The target is the Reelin domain of mouse Spondin-1.

Target sequence: FSDETLDKVTKSEGYCSRILRAQGTRREGYTEFSLRVEGDPDFYKPGSSYRVTLSAAPPSYFRGFTLIALKENQEGDKEEDHAGTFQIIDEEETQFMSNCPVAVTESTPRRRTRIQVFWIAPPTGTGCVILKASIVQKRIIYFQDEGSLTKKLCEQDPTLDGVTDR

Starting nanobody, numbered sequentially along the chain: QVQLVESGGGLVQAGGSLRLSCAASGFTFNIIFDGWYRQAPGKQRELVAAIFANGNTFYGDSVKGRFTISRGNAKNTVYLQMNSLSVEDTAVYYCARIALPPSPNEPRRQKFYWGQGTQVTVSS

In silico complex, binder last:
């Protein structure tokens, strides 16, 4: 297992295509990995900051990951499909993806059980956002899911839910 | 030239208090984040406390309720009040600032700026 091999597995051929083109064996054990937002909120307040944690339950671990935040029903092919801004906490562990600067990825290929970043929620009018992670445990094994590696947050603005004439 | 300088470290008895200061100078661009990190020997550097431009604060789980981060207005100074210290708080404490300097080619590139660190030693 080499650093170059891990980098090639996580490298995308387009805007964040690593997320859209993940390769390898999808594993059944989704409860081994989780993406959590501190406080476990149901909604986001526009402009607020949230601590986001991607973790593996021991003895599980990961070497690589990709973390994005998409507007609901978007493919992620364009920068505008993404919402909010990630903020690095520890540049020795996490960095922005070079070919997709809205996405966070690993700085090194070492084993880890946890990473954290801040996510700054988008401005008013954005609606729902889906935080998504993909996990690389070994060179070619990816974990992606619709559950524990995904967190949906909708804008906390009750006036938008009741307005239909706009 | 941008600069961060920590002060206020030293030796303190368990249960005691210290106040760290970080003086920032030379920053002429948008500041996103000020934070205090610490690193004990043989351990990874960890975020202890953070204050964002909008005043929101975050604390590491091990220091919640004991440490308080704050910002001085006109002095461009960031403080960390540390109460109820224990031997586990012994570390080098670093002031860090994250800014968004103007960049025509990379308009969203965040940059970390670090102080040189100040030693905090808690004796039992």
């Amino acid at each position: 297992f080499s650093d170059e091999t891990l980098d090639k597995v996580t490298k995308s051929e387009g805007y964040c295509s690593r997320i859209l083109r993940a390769q390898g064996t999808r594993r059944e054990g989704y409860t081994e990995f989780s993406l959590r937002v501190e406080g476990d909120p149901d909604f986001y307040k526009p402009g607020s900051s949230y601590r986001v944690t991607l973790s593996a339950a021991p003895p599980s671990y990961f070497r690589g990951f990709t973390l994005i935040a998409l507007k609901e029903n978007q493919e992620g092919d364009k920068e505008e499909d993404h919402a909010g801004t990630f903020q690095i906490i520890d540049e020795e562990e996490t960095q922005f993806m070079s070919n997709c600067p809205v996405a966070v990825t690993e700085s090194t290929p070492r084993r880890r059980t946890r990473i954290q970043v801040f996510w700054i929620a988008p401005p008013t009018g954005t609606g729902c956002v889906i935080l998504k992670a993909s996990i690389v445990q070994k060179r070619i094994i990816y974990f992606q899911d619709e559950g524990s590696l995904t967190k949906k947050l909708c804008e906390q603005d009750p006036t938008l839910d009741g307005v239909t004439d706009r | 030239q941008v600069q961060l300088v920590e002060s206020g470290g030293g030796l303190v008895q368990a249960g005691g208090s210290l106040r760290l200061s970080c003086a920032a100078s030379g920053f002429t661009f948008n500041i996103i984040f000020d934070g205090w990190y610490r690193q004990a020997p043989g351990k990874q550097r960890e975020l202890v406390a953070a204050i964002f431009a909008n005043g929101n604060t975050f604390y590491g789980d091990s220091v919640k309720g004991r440490f308080t981060i704050s910002r001085g207005n006109a002095k461009n100074t960031v403080y960390l009040q540390m109460n109820s210290l224990s031997v586990e708080d012994t570390a080098v404490y670093y002031c860090a600032r994250i800014a968004l300097p103007p960049s025509p080619n990379e308009p969203r590139r965040q940059k970390f700026y670090w102080g040189q660190g100040t030693q905090v030693t808690v004796s039992s």

All structures and binding effects here are computed rather than measured, and each outcome reflects how a structure prediction model judges the interface.

The first design combines F52S in the binder's CDR2 with Q110L in CDR3. The starting nanobody has no reliable docked position, so neither original residue has contacts to report. Predicted binding is reduced. The variant is not placed reliably either, and the start remains the incumbent.

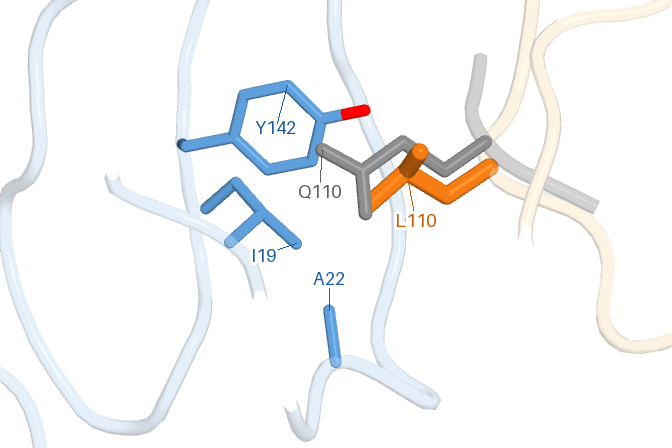
Q110L near target I19, A22 and Y142, with the old binder overlaid on the new pose and the old side chain gray, the new one orange and target residues blue. Here and below, any dashes link polar atoms that lie close in one sampled model; some don't hold up in repeat predictions, and the text doesn't count them.

Next is I98L, at a CDR3 position with no assignable partner. Computed binding goes down. Leucine keeps the size and moves the branch point, which might alter the loop's shape, but the docking is too uncertain to tell.

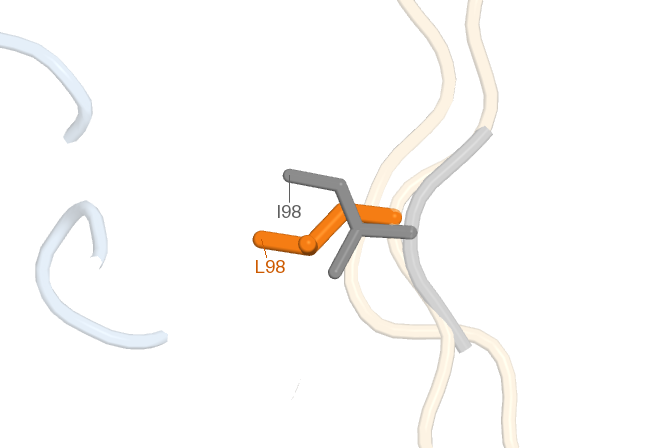
I98L in overlay, with no target residue close enough to draw.

F58M trades a CDR2 ring, whose contacts are also unknown, for a flexible thioether. Predicted affinity decreases. No clear pose emerges, though the result may reflect a preference for a flat, rigid side chain.

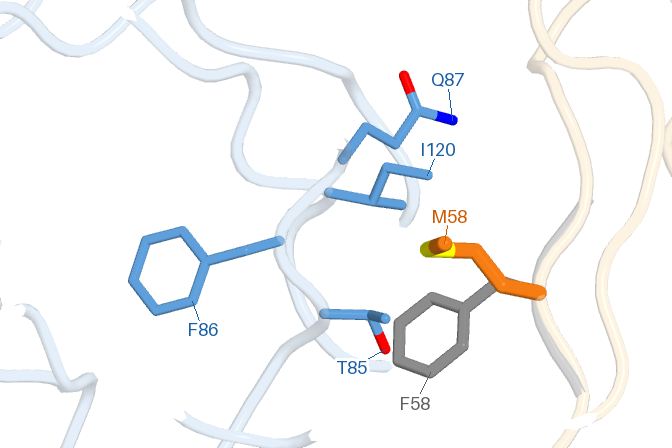
F58M in overlay, beside target T85, F86, Q87 and I120.

Q110Y replaces the CDR3 amide with a bulky phenol. Predicted binding is reduced relative to the start, and there are no dependable contacts to explain why.

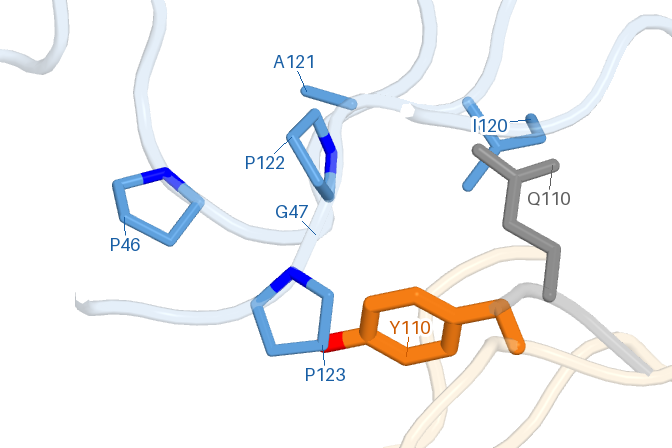
Q110Y in overlay, near target P46, G47 and I120 to P123.

E106Y exchanges a negative charge in CDR3 for an aromatic ring. Computed binding probably goes down, although this call is less certain. Neither residue can be located against the target with confidence.

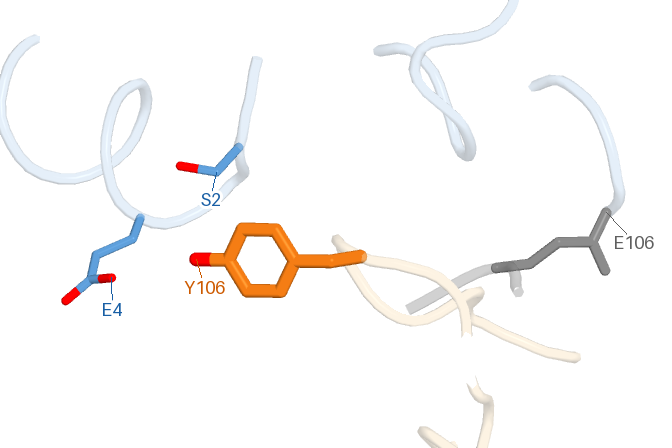
E106Y in overlay, with target S2 and E4.

A53I adds bulk to CDR2, while E106N shortens and neutralizes the CDR3 glutamate. Predicted affinity decreases. The docking stays unresolved, and the two effects cannot be separated.

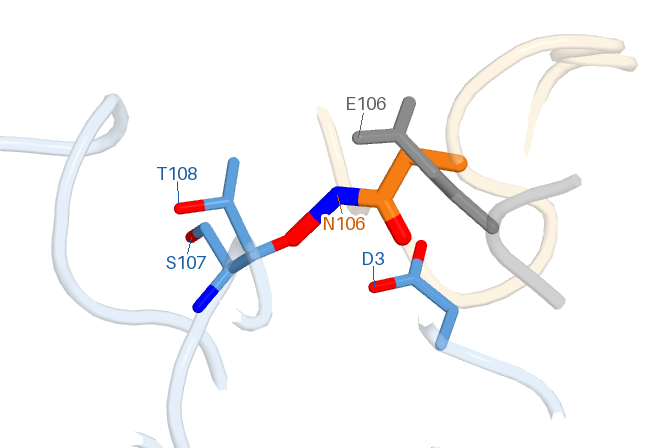
E106N in overlay, near target D3, S107 and T108.

F58L and Q110L put leucine in place of a ring and an amide. Computed binding goes down, again without a trustworthy interface to interpret.

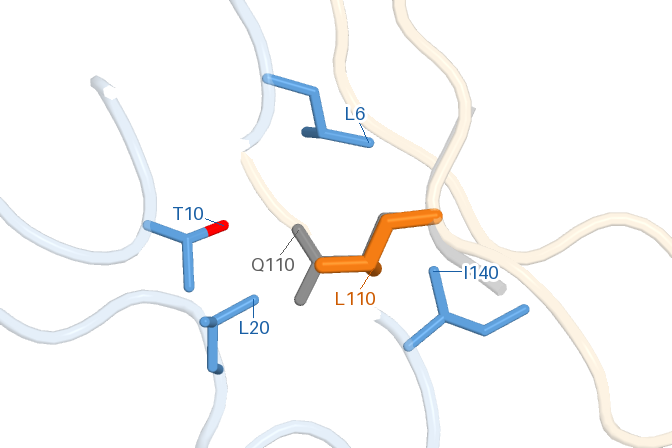
Q110L in overlay, beside target L6, T10, L20 and I140.

N30R adds a positive charge to CDR1, and F52P restricts the CDR2 backbone. Predicted binding is reduced. Proline could distort the loop, but with no settled pose that is only a guess.

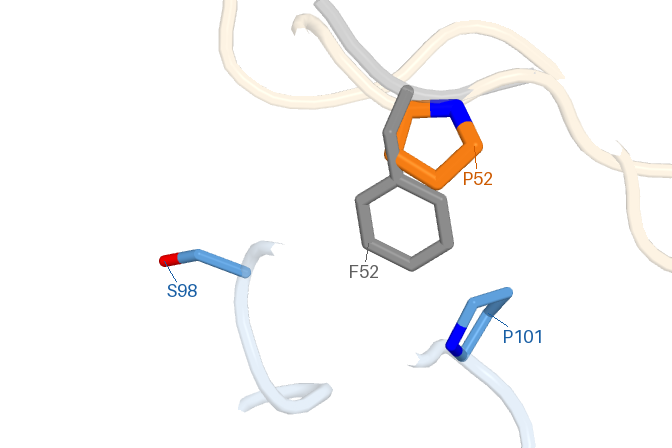
F52P in overlay, with target S98 and P101.

A50F enlarges a small CDR2 residue, and F112H makes a CDR3 ring smaller and more polar. Predicted affinity decreases. Contacts remain undefined before and after, and the start is still the incumbent.

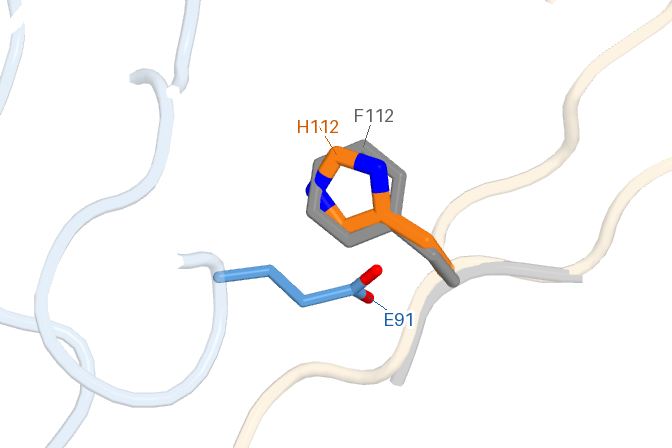
F112H in overlay, next to target E91.

N54D turns a CDR2 amide with no known partner into a carboxylate of nearly the same shape. Computed binding goes up by a large margin, making this the new incumbent. The nanobody now docks in a well-defined way, yet D54 only grazes target G47 and S48. Such light contact does not explain so large a gain. The charge may favor a loop shape or orientation that lets the rest of the surface engage.

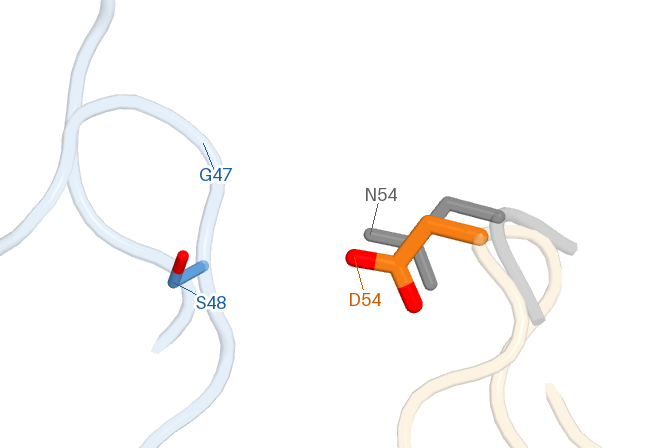
N54D beside target G47 and S48.

On that background come Q110I and F112Y. In the incumbent, Q110 hydrogen-bonds to target Q87 and rests against F96, while F112 lies against target I88, I89 and E91. Predicted affinity decreases sharply, and the defined pose is lost. Isoleucine cannot make the amide's hydrogen bond, and tyrosine's hydroxyl may fit poorly beside the target's isoleucines. Either or both could be responsible.

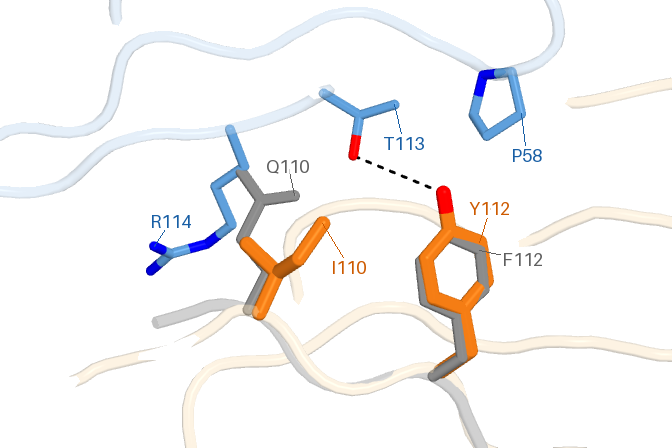
F112Y and Q110I in overlay, with target P58, T113 and R114.

F33Y in CDR1 is then paired with F52L. Beforehand, F33 touches target I89, and F52 covers target S49, Q87 and F118. Predicted binding is improved, and both mutations are carried forward with N54D. Y33 now meets target F118, while L52 keeps S49 and F118.

Elsewhere, binder I32 reaches target Q87, binder A50 meets F118, and binder R45 forms a salt bridge with target E92, although Q110 loses its hydrogen bond to Q87. The smaller leucine may let its neighbors settle around the target's F118 ring, but the credit belongs to the pair.

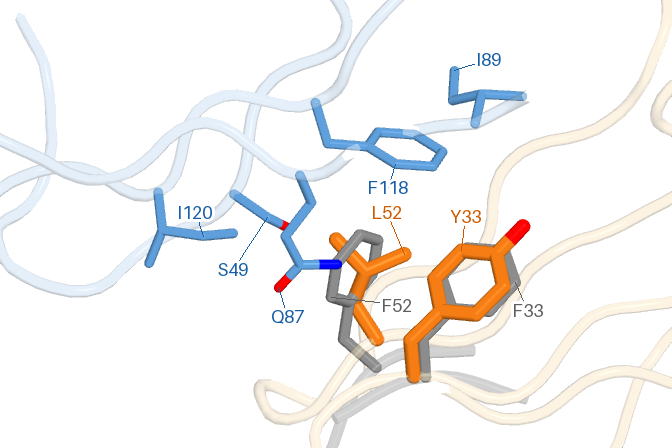
F52L and F33Y among target S49, Q87, I89, F118 and I120.

The next design carries Y59E and F112V. Y59 in CDR2 uses its backbone to hydrogen-bond to target R51, and F112 now contacts target I88 and E91. Computed binding goes down. E59 retains the backbone bond, and V112 touches E91 and bonds to it through its own backbone, but no longer reaches I88.

Binder Y33 gains a hydrogen bond to the target's I88 backbone, binder R108 touches target P101, and binder D61 comes close to the similarly charged target E38. Lost hydrophobic coverage and charge repulsion plausibly outweigh the added contacts.

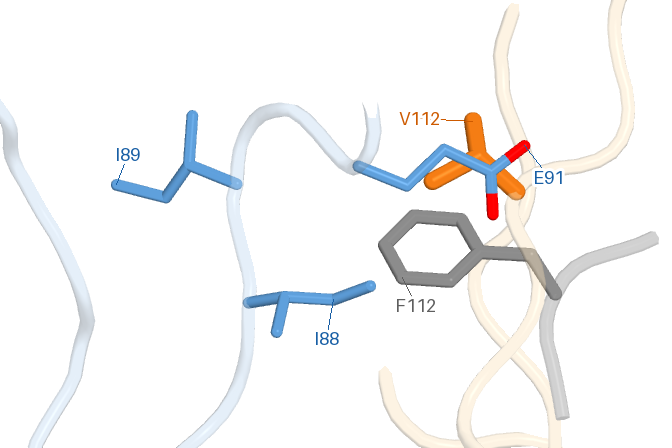
F112V with target I88, I89 and E91.

I31T and I32L alter adjacent CDR1 residues. I31 has no consistent target partner, whereas I32 leans on target Q87. Predicted affinity increases, and this design becomes the incumbent. T31 still makes no lasting contact, L32 stays on Q87, and neighboring Y33 gains a hydrogen bond to the target's I88 backbone. A subtle repositioning of CDR1 may be the benefit. That same bond appears in the preceding design, however, so it does not guarantee a gain.

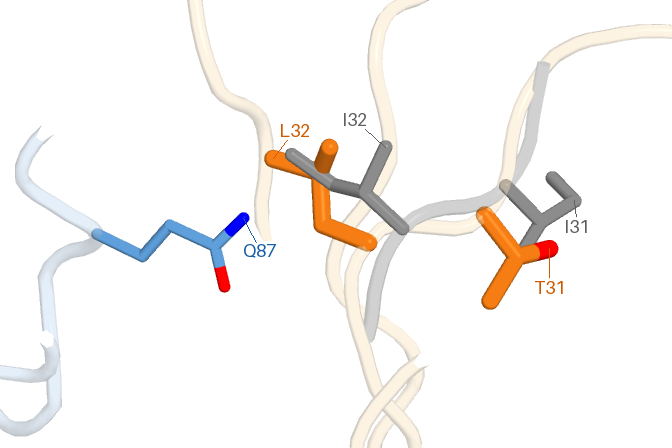
I32L and I31T with target Q87.

Q110S shortens a residue that, in this incumbent, hydrogen-bonds to the backbone of target F86 and I88 and lies against Q87 and F96. Predicted binding is essentially unchanged, so the incumbent stays. S110 only brushes F96, and binder R108 loses its salt bridge to target E79. The contacts do not explain this tolerance, which suggests that the glutamine contributes less than its connections imply.

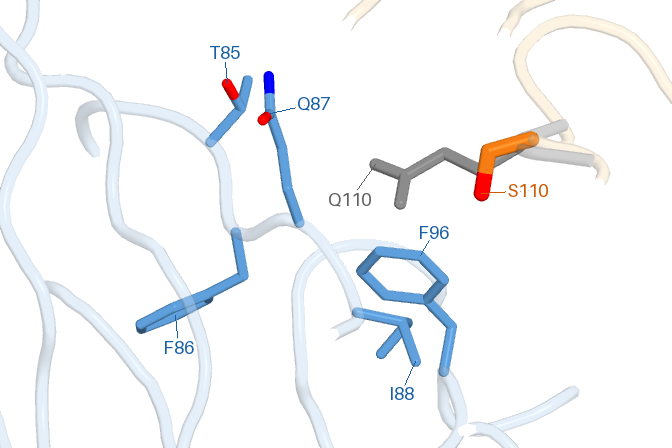
Q110S beside target T85, F86, Q87, I88 and F96.

Y33F and L52P change two residues that both touch target F118. Y33 also bonds to the target's I88 backbone, and L52 contacts target S49. Predicted binding is reduced. F33 sits against Q87, I89 and F118 without the hydrogen bond, and P52 retains S49 and F118.

Binder Y37 and D54 gain packing against target I89 and S48, respectively. However, binder L32 leaves Q87, L47 leaves I89, and N56 loses its bond to the S49 backbone. The missing hydroxyl, a proline-constrained CDR2, or both may disturb the surrounding fit.

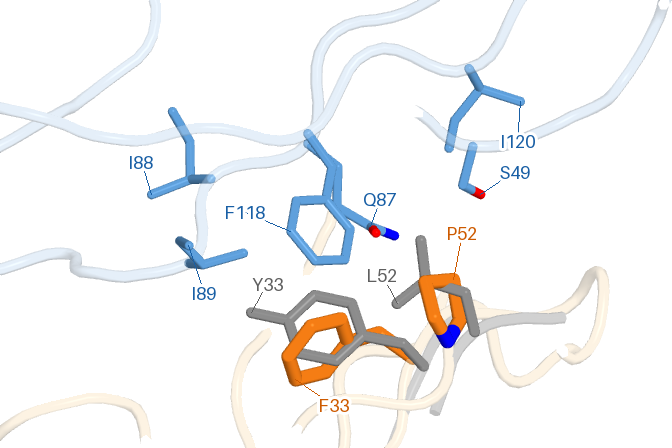
Y33F and L52P among target S49, Q87, I88, I89, F118 and I120.

The best design overall carries I31T, I32L, F33Y, F52L and N54D, with a confidently modelled interface and far better predicted binding than the start.

Its sequence is: QVQLVESGGGLVQAGGSLRLSCAASGFTFNTLYDGWYRQAPGKQRELVAAILADGNTFYGDSVKGRFTISRGNAKNTVYLQMNSLSVEDTAVYYCARIALPPSPNEPRRQKFYWGQGTQVTVSS

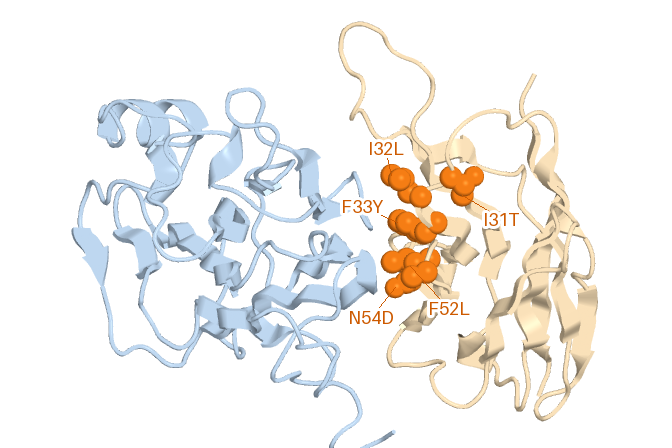
The whole final complex, with the target pale blue, the binder pale orange and side chains that differ from the start as orange spheres.

For this target, the predictions favor hydrophobic coverage of F118, I88 and I89, bordered by polar contacts. Binder Y33, A50, L52 and F58 gather around target F118, with F58 also spanning target S49 to R51. Binder L47 and F112 cover I89, and F112 extends to I88 and E91. In CDR1, the favored combination is threonine at 31, leucine at 32 against target Q87, and a tyrosine at 33 that both packs and hydrogen-bonds.

The clearest single preference is aspartate at binder position 54, which in the final model joins N56 in hydrogen-bonding to target S49. Binder Y33, Y37 and Q110 bond to the target backbone between F86 and I89, although serine serves about as well at 110. Salt bridges link binder D61, K64 and R108 to target R114, E38 and E79, respectively, but none of those binder residues is tested by mutation.

On the starting background, the predictions disfavor I98L, F58M, Q110Y and probably E106Y. They also disfavor designs with proline or serine at 52, leucine or isoleucine at 110, or histidine, tyrosine or valine at 112, though that evidence comes only from paired mutations. The safest predicted choices are to keep phenylalanine at 58 and 112, leucine at 52 alongside Y33, a polar, nonaromatic residue at 110, and the aspartate at 54.